Substitutions in a minibinder against a Pseudomonas Rap1a/Tai family immunity protein

The target is a Rap1a/Tai family immunity protein from Pseudomonas.

Target sequence: MNMDFKAACLMTFATFLPCAASAAELAPGVLDAQWLVKNCGSVPQDSSVKPSGIGAAAEAGACIGYLGALAETAPILNRVVPANAQVCTQGQVSPAGLARVVLDYIKRRPAVAGDPRLVVSLAALSEKYPCR

Starting binder sequence: MRGRFTEEKAAELVREAARRGLSGGAFAPLHDLIVAFLPPEARRRLRRRLRRDPEAREVAEEIFSS

Predicted complex (target, then binder):
């Protein structure tokens, strides 16, 4: 067994140790910005339009929940993130509006799709809603 | 960048979330921040310290179990 933990995850043999380490915690499509593309892409742009089915509704809800949580926690996060990641909405912003800001940012910068979803969300929202 | 995200800053963030009464729905971005910027050893130390902090313990358990 030449890998500290990977062999335990790949084999069914006597290694019943949990899967390794921090690298496994950045699962593609879960913790990166591909998650934003997938889930926020299901948010209807027109408030009179509903998602087309249970899967699209779940994706839209996940996006809205995450970005809404981020907007709610921004006053706290602003204390610990650098100024170019601080978000100041100055008022009410719709969840669909947040989703659009994030999707437009990724569309302009597709290389960020592999970056952490939090970092990309903060970059997009702080660009649109700077604290200056 | 103004400063590095540290265990001490993460602990302050969790305590402030507890003071503000943030619910479990609000913890995904906090979890993401901790995972993105703290290495595994620092996360383990942070979790141990917060377990001993009565103000932060419940919020920390929710964050680290999500």
């Amino acid at each position: 067994m030449n890998m500290d933990f990977k062999a335990a995850c790949l084999m069914t043999f006597a290694t019943f140790l949990p899967c390794a380490a921090s690298a496994a915690e950045l699962a593609p499509g879960v913790l990166d910005a591909q998650w934003l593309v997938k889930n926020c892409g299901s948010v209807p742009q027109d408030s009179s339009v509903k998602p087309s089915g249970i899967g699209a509704a779940a994706e839209a809800g996940a996006c809205i929940g995450y970005l809404g949580a981020l907007a709610e926690t921004a006053p706290i996060l602003n204390r610990v993130v650098p100024a170019n990641a601080q978000v100041c909405t100055q008022g009410q912003v719709s969840p669909a509006g947040l989703a659009r800001v994030v999707l437009d940012y990724i569309k302009r910068r597709p290389a960020v799709a592999g970056d952490p979803r939090l970092v990309v969300s903060l970059a997009a929202l702080s660009e649109k809603y700077p604290c200056r | 960048m103004r400063g590095r995200f540290t265990e001490e800053k993460a602990a302050e963030l969790v305590r402030e979330a507890a003071r503000r009464g943030l619910s479990g729905g609000a913890f995904a971005p906090l979890h993401d921040l901790i995972v993105a910027f703290l290495p595994p050893e620092a996360r383990r130390r942070l979790r141990r310290r917060l377990r001993r902090d009565p103000e932060a313990r419940e919020v920390a358990e929710e964050i680290f179990s999500s």

All structures and changes in binding described here come from computer prediction, not laboratory measurement.

1. In the L13M mutant, the predicted bond with the target is far stronger than in the starting design. Leucine, in the binder's first helix, rests on target I76, whereas the longer, more flexible methionine reaches V80 as well. The pose shifts, bringing binder K9, L30 and A36 against target V80, T73 and P116, respectively. This broader packing probably outweighs the loss of a salt bridge between binder E16 and target R79. The mutant becomes the incumbent, the best design so far and the basis for further substitutions.

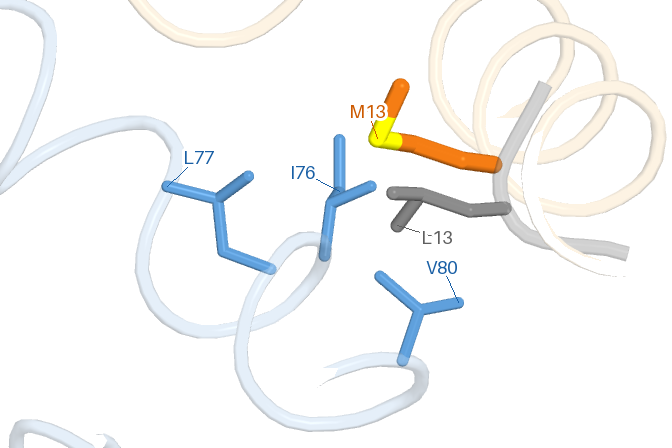
L13M beside target I76, L77 and V80, with the old side chain in gray, the new one in orange and target residues in blue. Only one of the repeated predictions is pictured each time, with dashes for its possible hydrogen bonds; the text follows the consensus of the predictions, so the two can differ.

2. For the F5Y mutant, we would expect binding to be weaker than the incumbent's. Phenylalanine in this binder loop lies against target V80, but tyrosine finds no lasting contact. Its added hydroxyl may be hard to accommodate beside a nonpolar side chain. F5 stays.

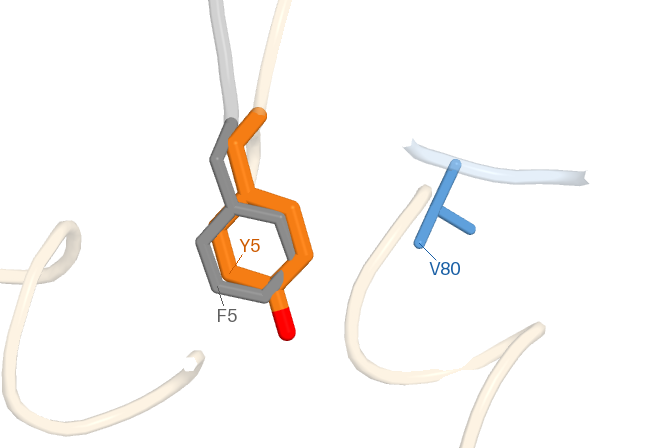
F5Y beside target V80.

3. Predicted binding strength for the M13K mutant seems far lower than for the incumbent. Methionine covers target I76 and V80, while the lysine mutant cannot be placed reliably on the target. There are thus no new contacts to interpret, though burying a charge against this hydrophobic patch would plausibly be costly. M13 is retained.

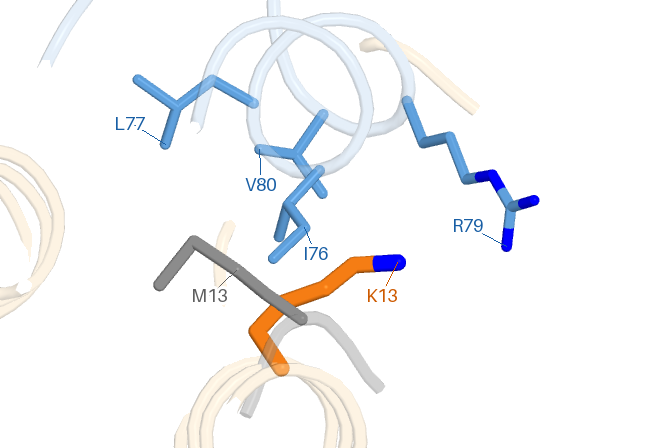
M13K with target I76, L77, R79 and V80.

4. Modelled binding by the P29G mutant trails that of the incumbent by a wide margin. The proline ring, in the binder's second helix, fits against target Y66, A69 and L70; with glycine, no dependable arrangement of the complex emerges. Glycine removes the ring's nonpolar surface and frees the backbone, and either effect could contribute. Proline remains.

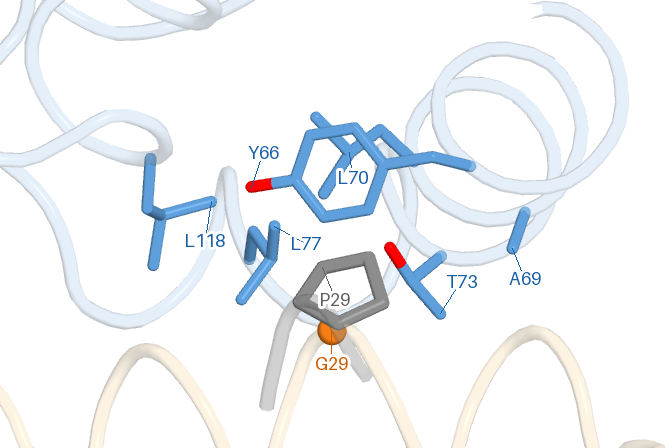
P29G with target residues including Y66, A69 and L70.

5. Given F37H, the mutant is expected to fall short of the incumbent in binding the target. Phenylalanine in the second helix meets target V119, whereas histidine holds no steady contact. The smaller, more polar ring is presumably a poorer partner for valine, and the substitution is dropped.

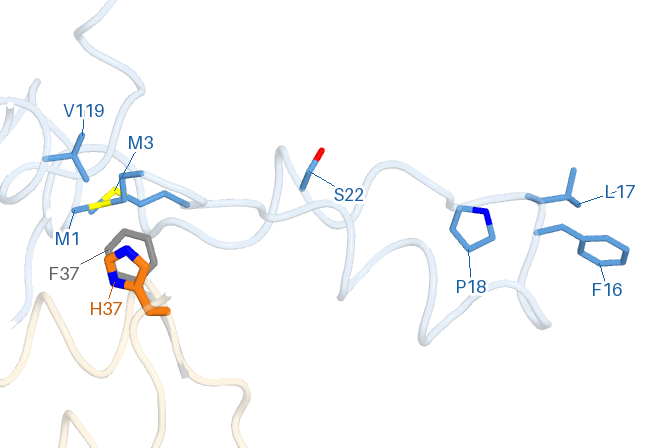
F37H with target residues including F16, L17 and V119.

6. In the predictions, F37L appears to compromise binding relative to the incumbent. Leucine keeps the position hydrophobic, yet it too loses touch with target V119. Nonpolar character alone therefore seems insufficient, and reach or shape may matter. F37 is kept.

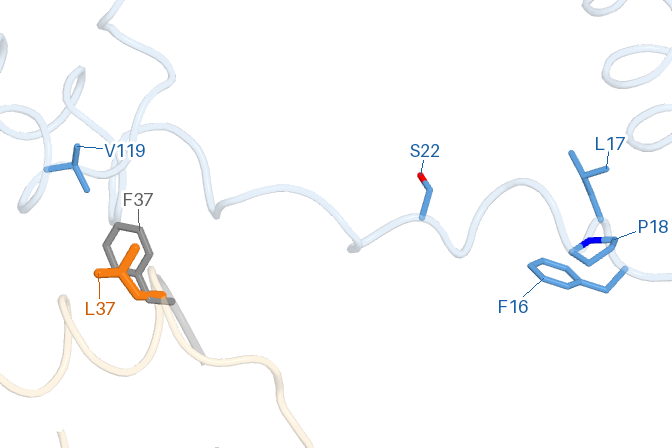
F37L with target F16, L17, P18, S22 and V119.

7. In the A26H mutant, the computed bond with the target is about as strong as in the incumbent. This second-helix alanine only grazes target A69, E72 and T73. Histidine settles against A69 and E72 and forms a hydrogen bond to the latter, while the pose shifts. The cost of stripping water from these polar groups may cancel the gain, and A26 stays.

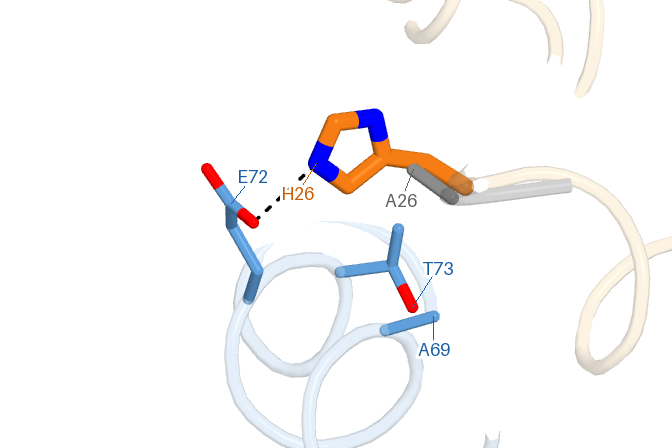
A26H beside target A69, E72 and T73.

8. For the K9M mutant, we would expect binding to be much weaker than the incumbent's. Both side chains lean on target V80 from the first helix. Elsewhere, binder E16 regains its salt bridge with target R79, and binder A36 parts from target P116. These modest changes do not explain so large a loss. Lysine is retained.

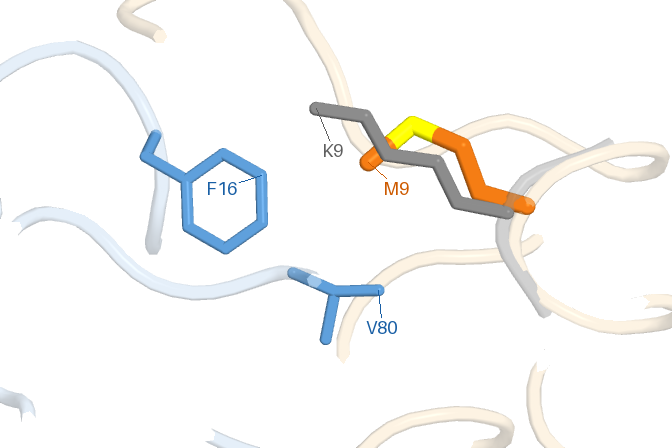
K9M with target F16 and V80.

9. Computed binding strength for the A17V mutant seems far lower than for the incumbent. Alanine in the first helix scarcely reaches target I76, while valine presses against it. The pose shifts, separating binder M13 from target V80 and binder E16 and R19 from target R79. The branched side chain may act as a wedge, costing more in packing than is gained by parting two arginines. A17 remains.

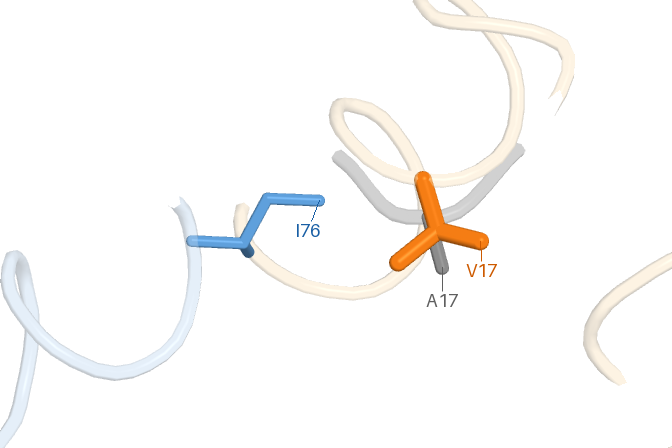
A17V beside target I76.

10. Predicted binding by the F27L mutant surpasses that of the incumbent. Neither residue at this second-helix position keeps a contact with the target. Binder E12 loses a salt bridge with target R79, and binder P29 and D32 lose packing against target Y66 and R117, respectively. The contacts do not account for the gain, which might arise within the binder's own fold. F27L joins L13M in the incumbent.

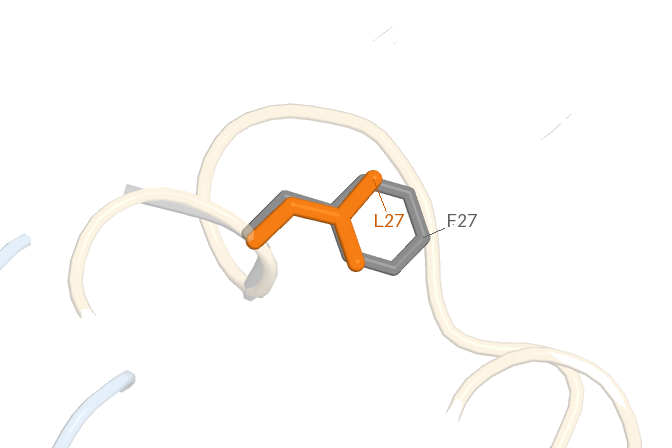
F27L, with no target residue near enough to be drawn.

11. Given A36I, the mutant is expected to roughly equal the incumbent in binding the target. In the present incumbent, this second-helix alanine has no stable target contact, while isoleucine reaches target P116 and L118. The site apparently accepts extra hydrophobic bulk without rewarding it, and alanine stays.

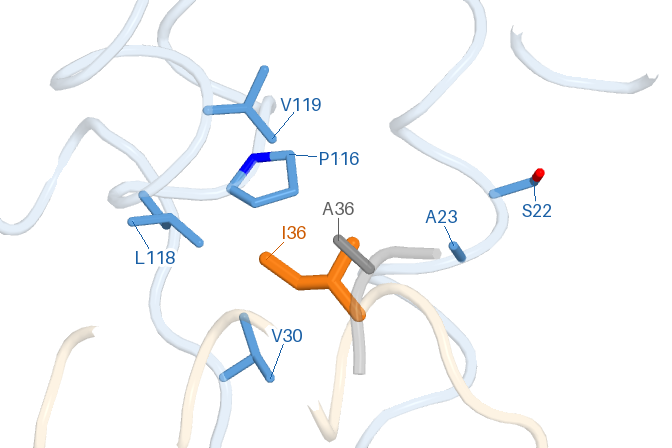
A36I with target residues including P116, L118 and V119.

12. According to the calculations, G3E appears to be neutral for binding. Glycine in this binder loop has no regular partner on the target, and glutamate merely brushes target P82. Binder D32 and A36 recover their packing against target R117 and P116, respectively, to no evident advantage. The new charge probably stays in water. The incumbent is unchanged.

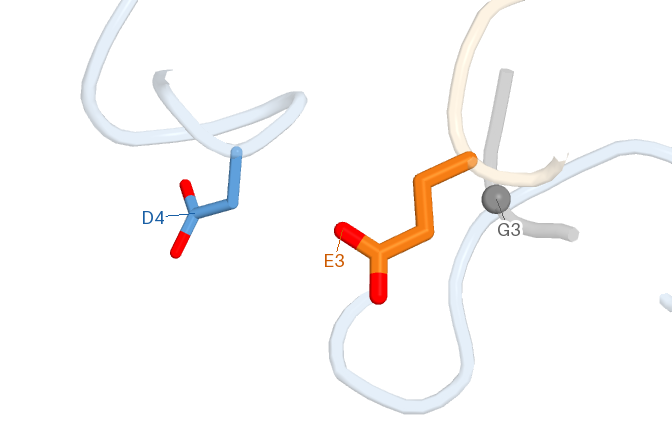
G3E with target D4.

13. In the L33Q mutant, the modelled bond with the target is about as strong as in the incumbent. Leucine in the second helix lies on target L118; glutamine preserves that contact, perhaps through its methylene groups, and adds target L77. Binder P29, D32 and A36 also gain packing, but binder K9 leaves target V80. These changes may offset one another, and L33 is kept.

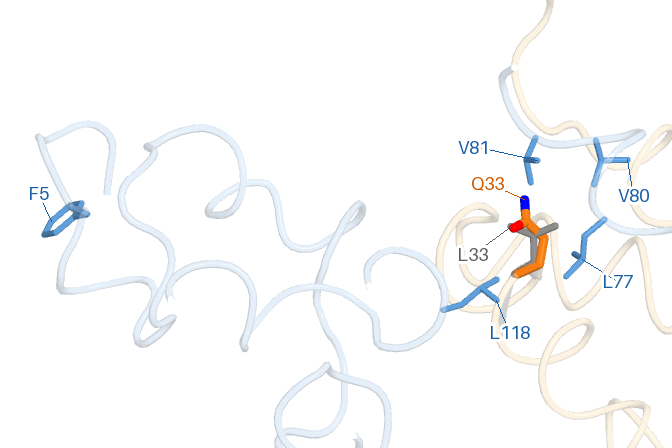
L33Q with target residues including L77, V81 and L118.

14. For the V35Y mutant, we would expect binding to be stronger than the incumbent's. Valine in the second helix skims target E25 and L31, whereas tyrosine lightly touches target loop residues A27, P28 and V30. A broad ring with a polar tip may suit this edge of the interface, although such faint contacts explain little. V35Y is carried forward in the new incumbent.

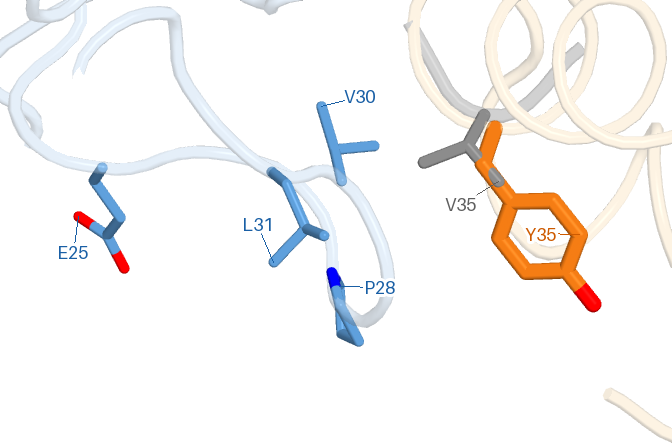
V35Y with target E25, P28, V30 and L31.

15. Predicted binding strength for the A28D mutant seems level with that of the incumbent. Alanine and aspartate both sit against target Y66 from the second helix, while the mutant loses the contact between binder F37 and target F16. The carboxylate gains no salt bridge, which may be why it brings no benefit. A28 remains.

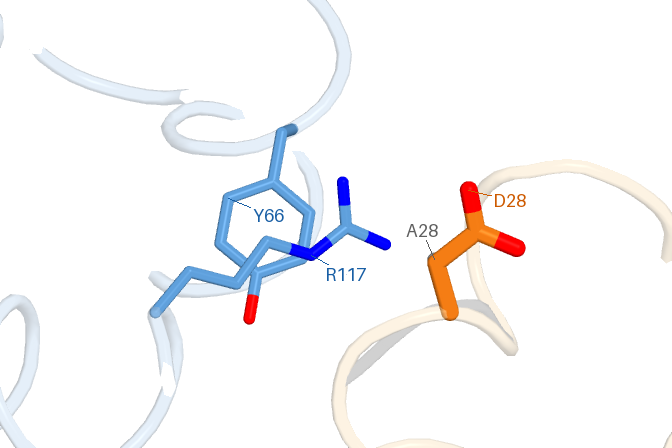
A28D beside target Y66 and R117.

16. Computed binding by the A26E mutant falls far behind that of the incumbent. Where alanine makes only glancing contact with target A69, E72 and T73, glutamate puts a negative charge close to E72. Since the bulky histidine was tolerated here, repulsion is a likelier cause than size. The substitution is discarded.

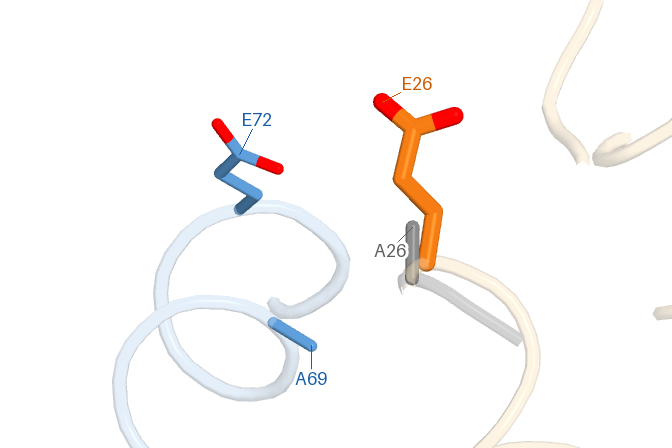
A26E beside target A69 and E72.

17. Given F37M, the mutant is expected to bind the target about as well as the incumbent. Phenylalanine now touches both target F16 and V119, and methionine holds neither steadily. Histidine and leucine also lost contact but fared worse, so the contacts do not explain this tolerance. Methionine's flexible length, or the substitutions adopted since, may make the difference. F37 stays.

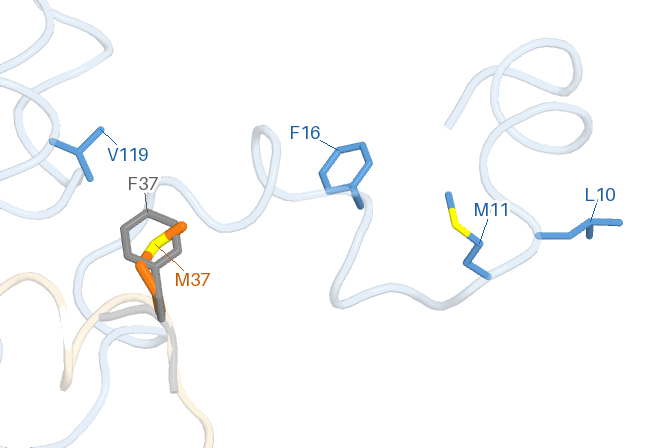
F37M with target L10, M11, F16 and V119.

The best design overall is L13M+F27L+V35Y. It is predicted to bind far more strongly than the starting design, and its interface is modelled with confidence.

Final binder sequence: MRGRFTEEKAAEMVREAARRGLSGGALAPLHDLIYAFLPPEARRRLRRRLRRDPEAREVAEEIFSS

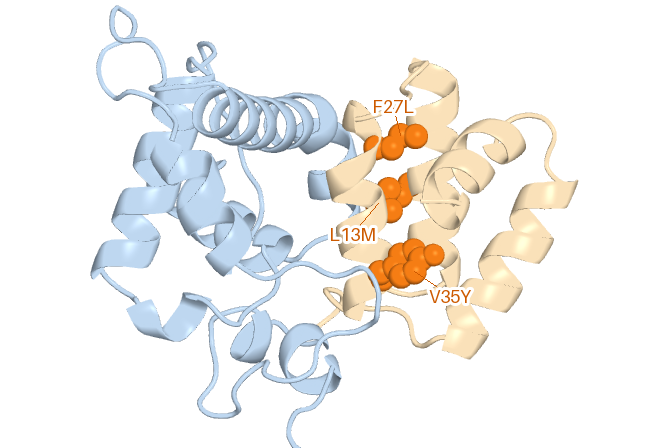
The whole final complex, with the target in pale blue, the binder in pale orange and the side chains that differ from the start as orange spheres.

The predictions favor a binder that covers two largely nonpolar areas of this target. The first, around target I76 and V80, receives binder F5, K9, M13, E16 and R20, with E16 also forming a salt bridge to target R79. Here the preferred binder residues are methionine at 13, phenylalanine over tyrosine at 5, lysine over methionine at 9, and a small side chain at 17.

The second area receives the binder's second helix. Binder P29 fits against target Y66, A69 and L70, and binder D32 forms a hydrogen bond to target Y66 and a salt bridge to target R117. Binder A28, L30, L33, A36 and F37 spread the packing over target residues including T73, L77, P116, L118 and V119. The predictions favor proline at binder position 29 and phenylalanine or methionine at 37, along with leucine at 27 and tyrosine at 35 despite their lack of firm contacts. Positions 28, 33 and 36 allow some variation.

The changes to avoid, on these predictions, are a positive charge at 13, a negative charge at 26 facing target E72, branched bulk at 17, glycine at 29, and histidine or leucine at 37. An added contact does not by itself improve predicted binding, so each substitution is best judged by its effect on the whole interface.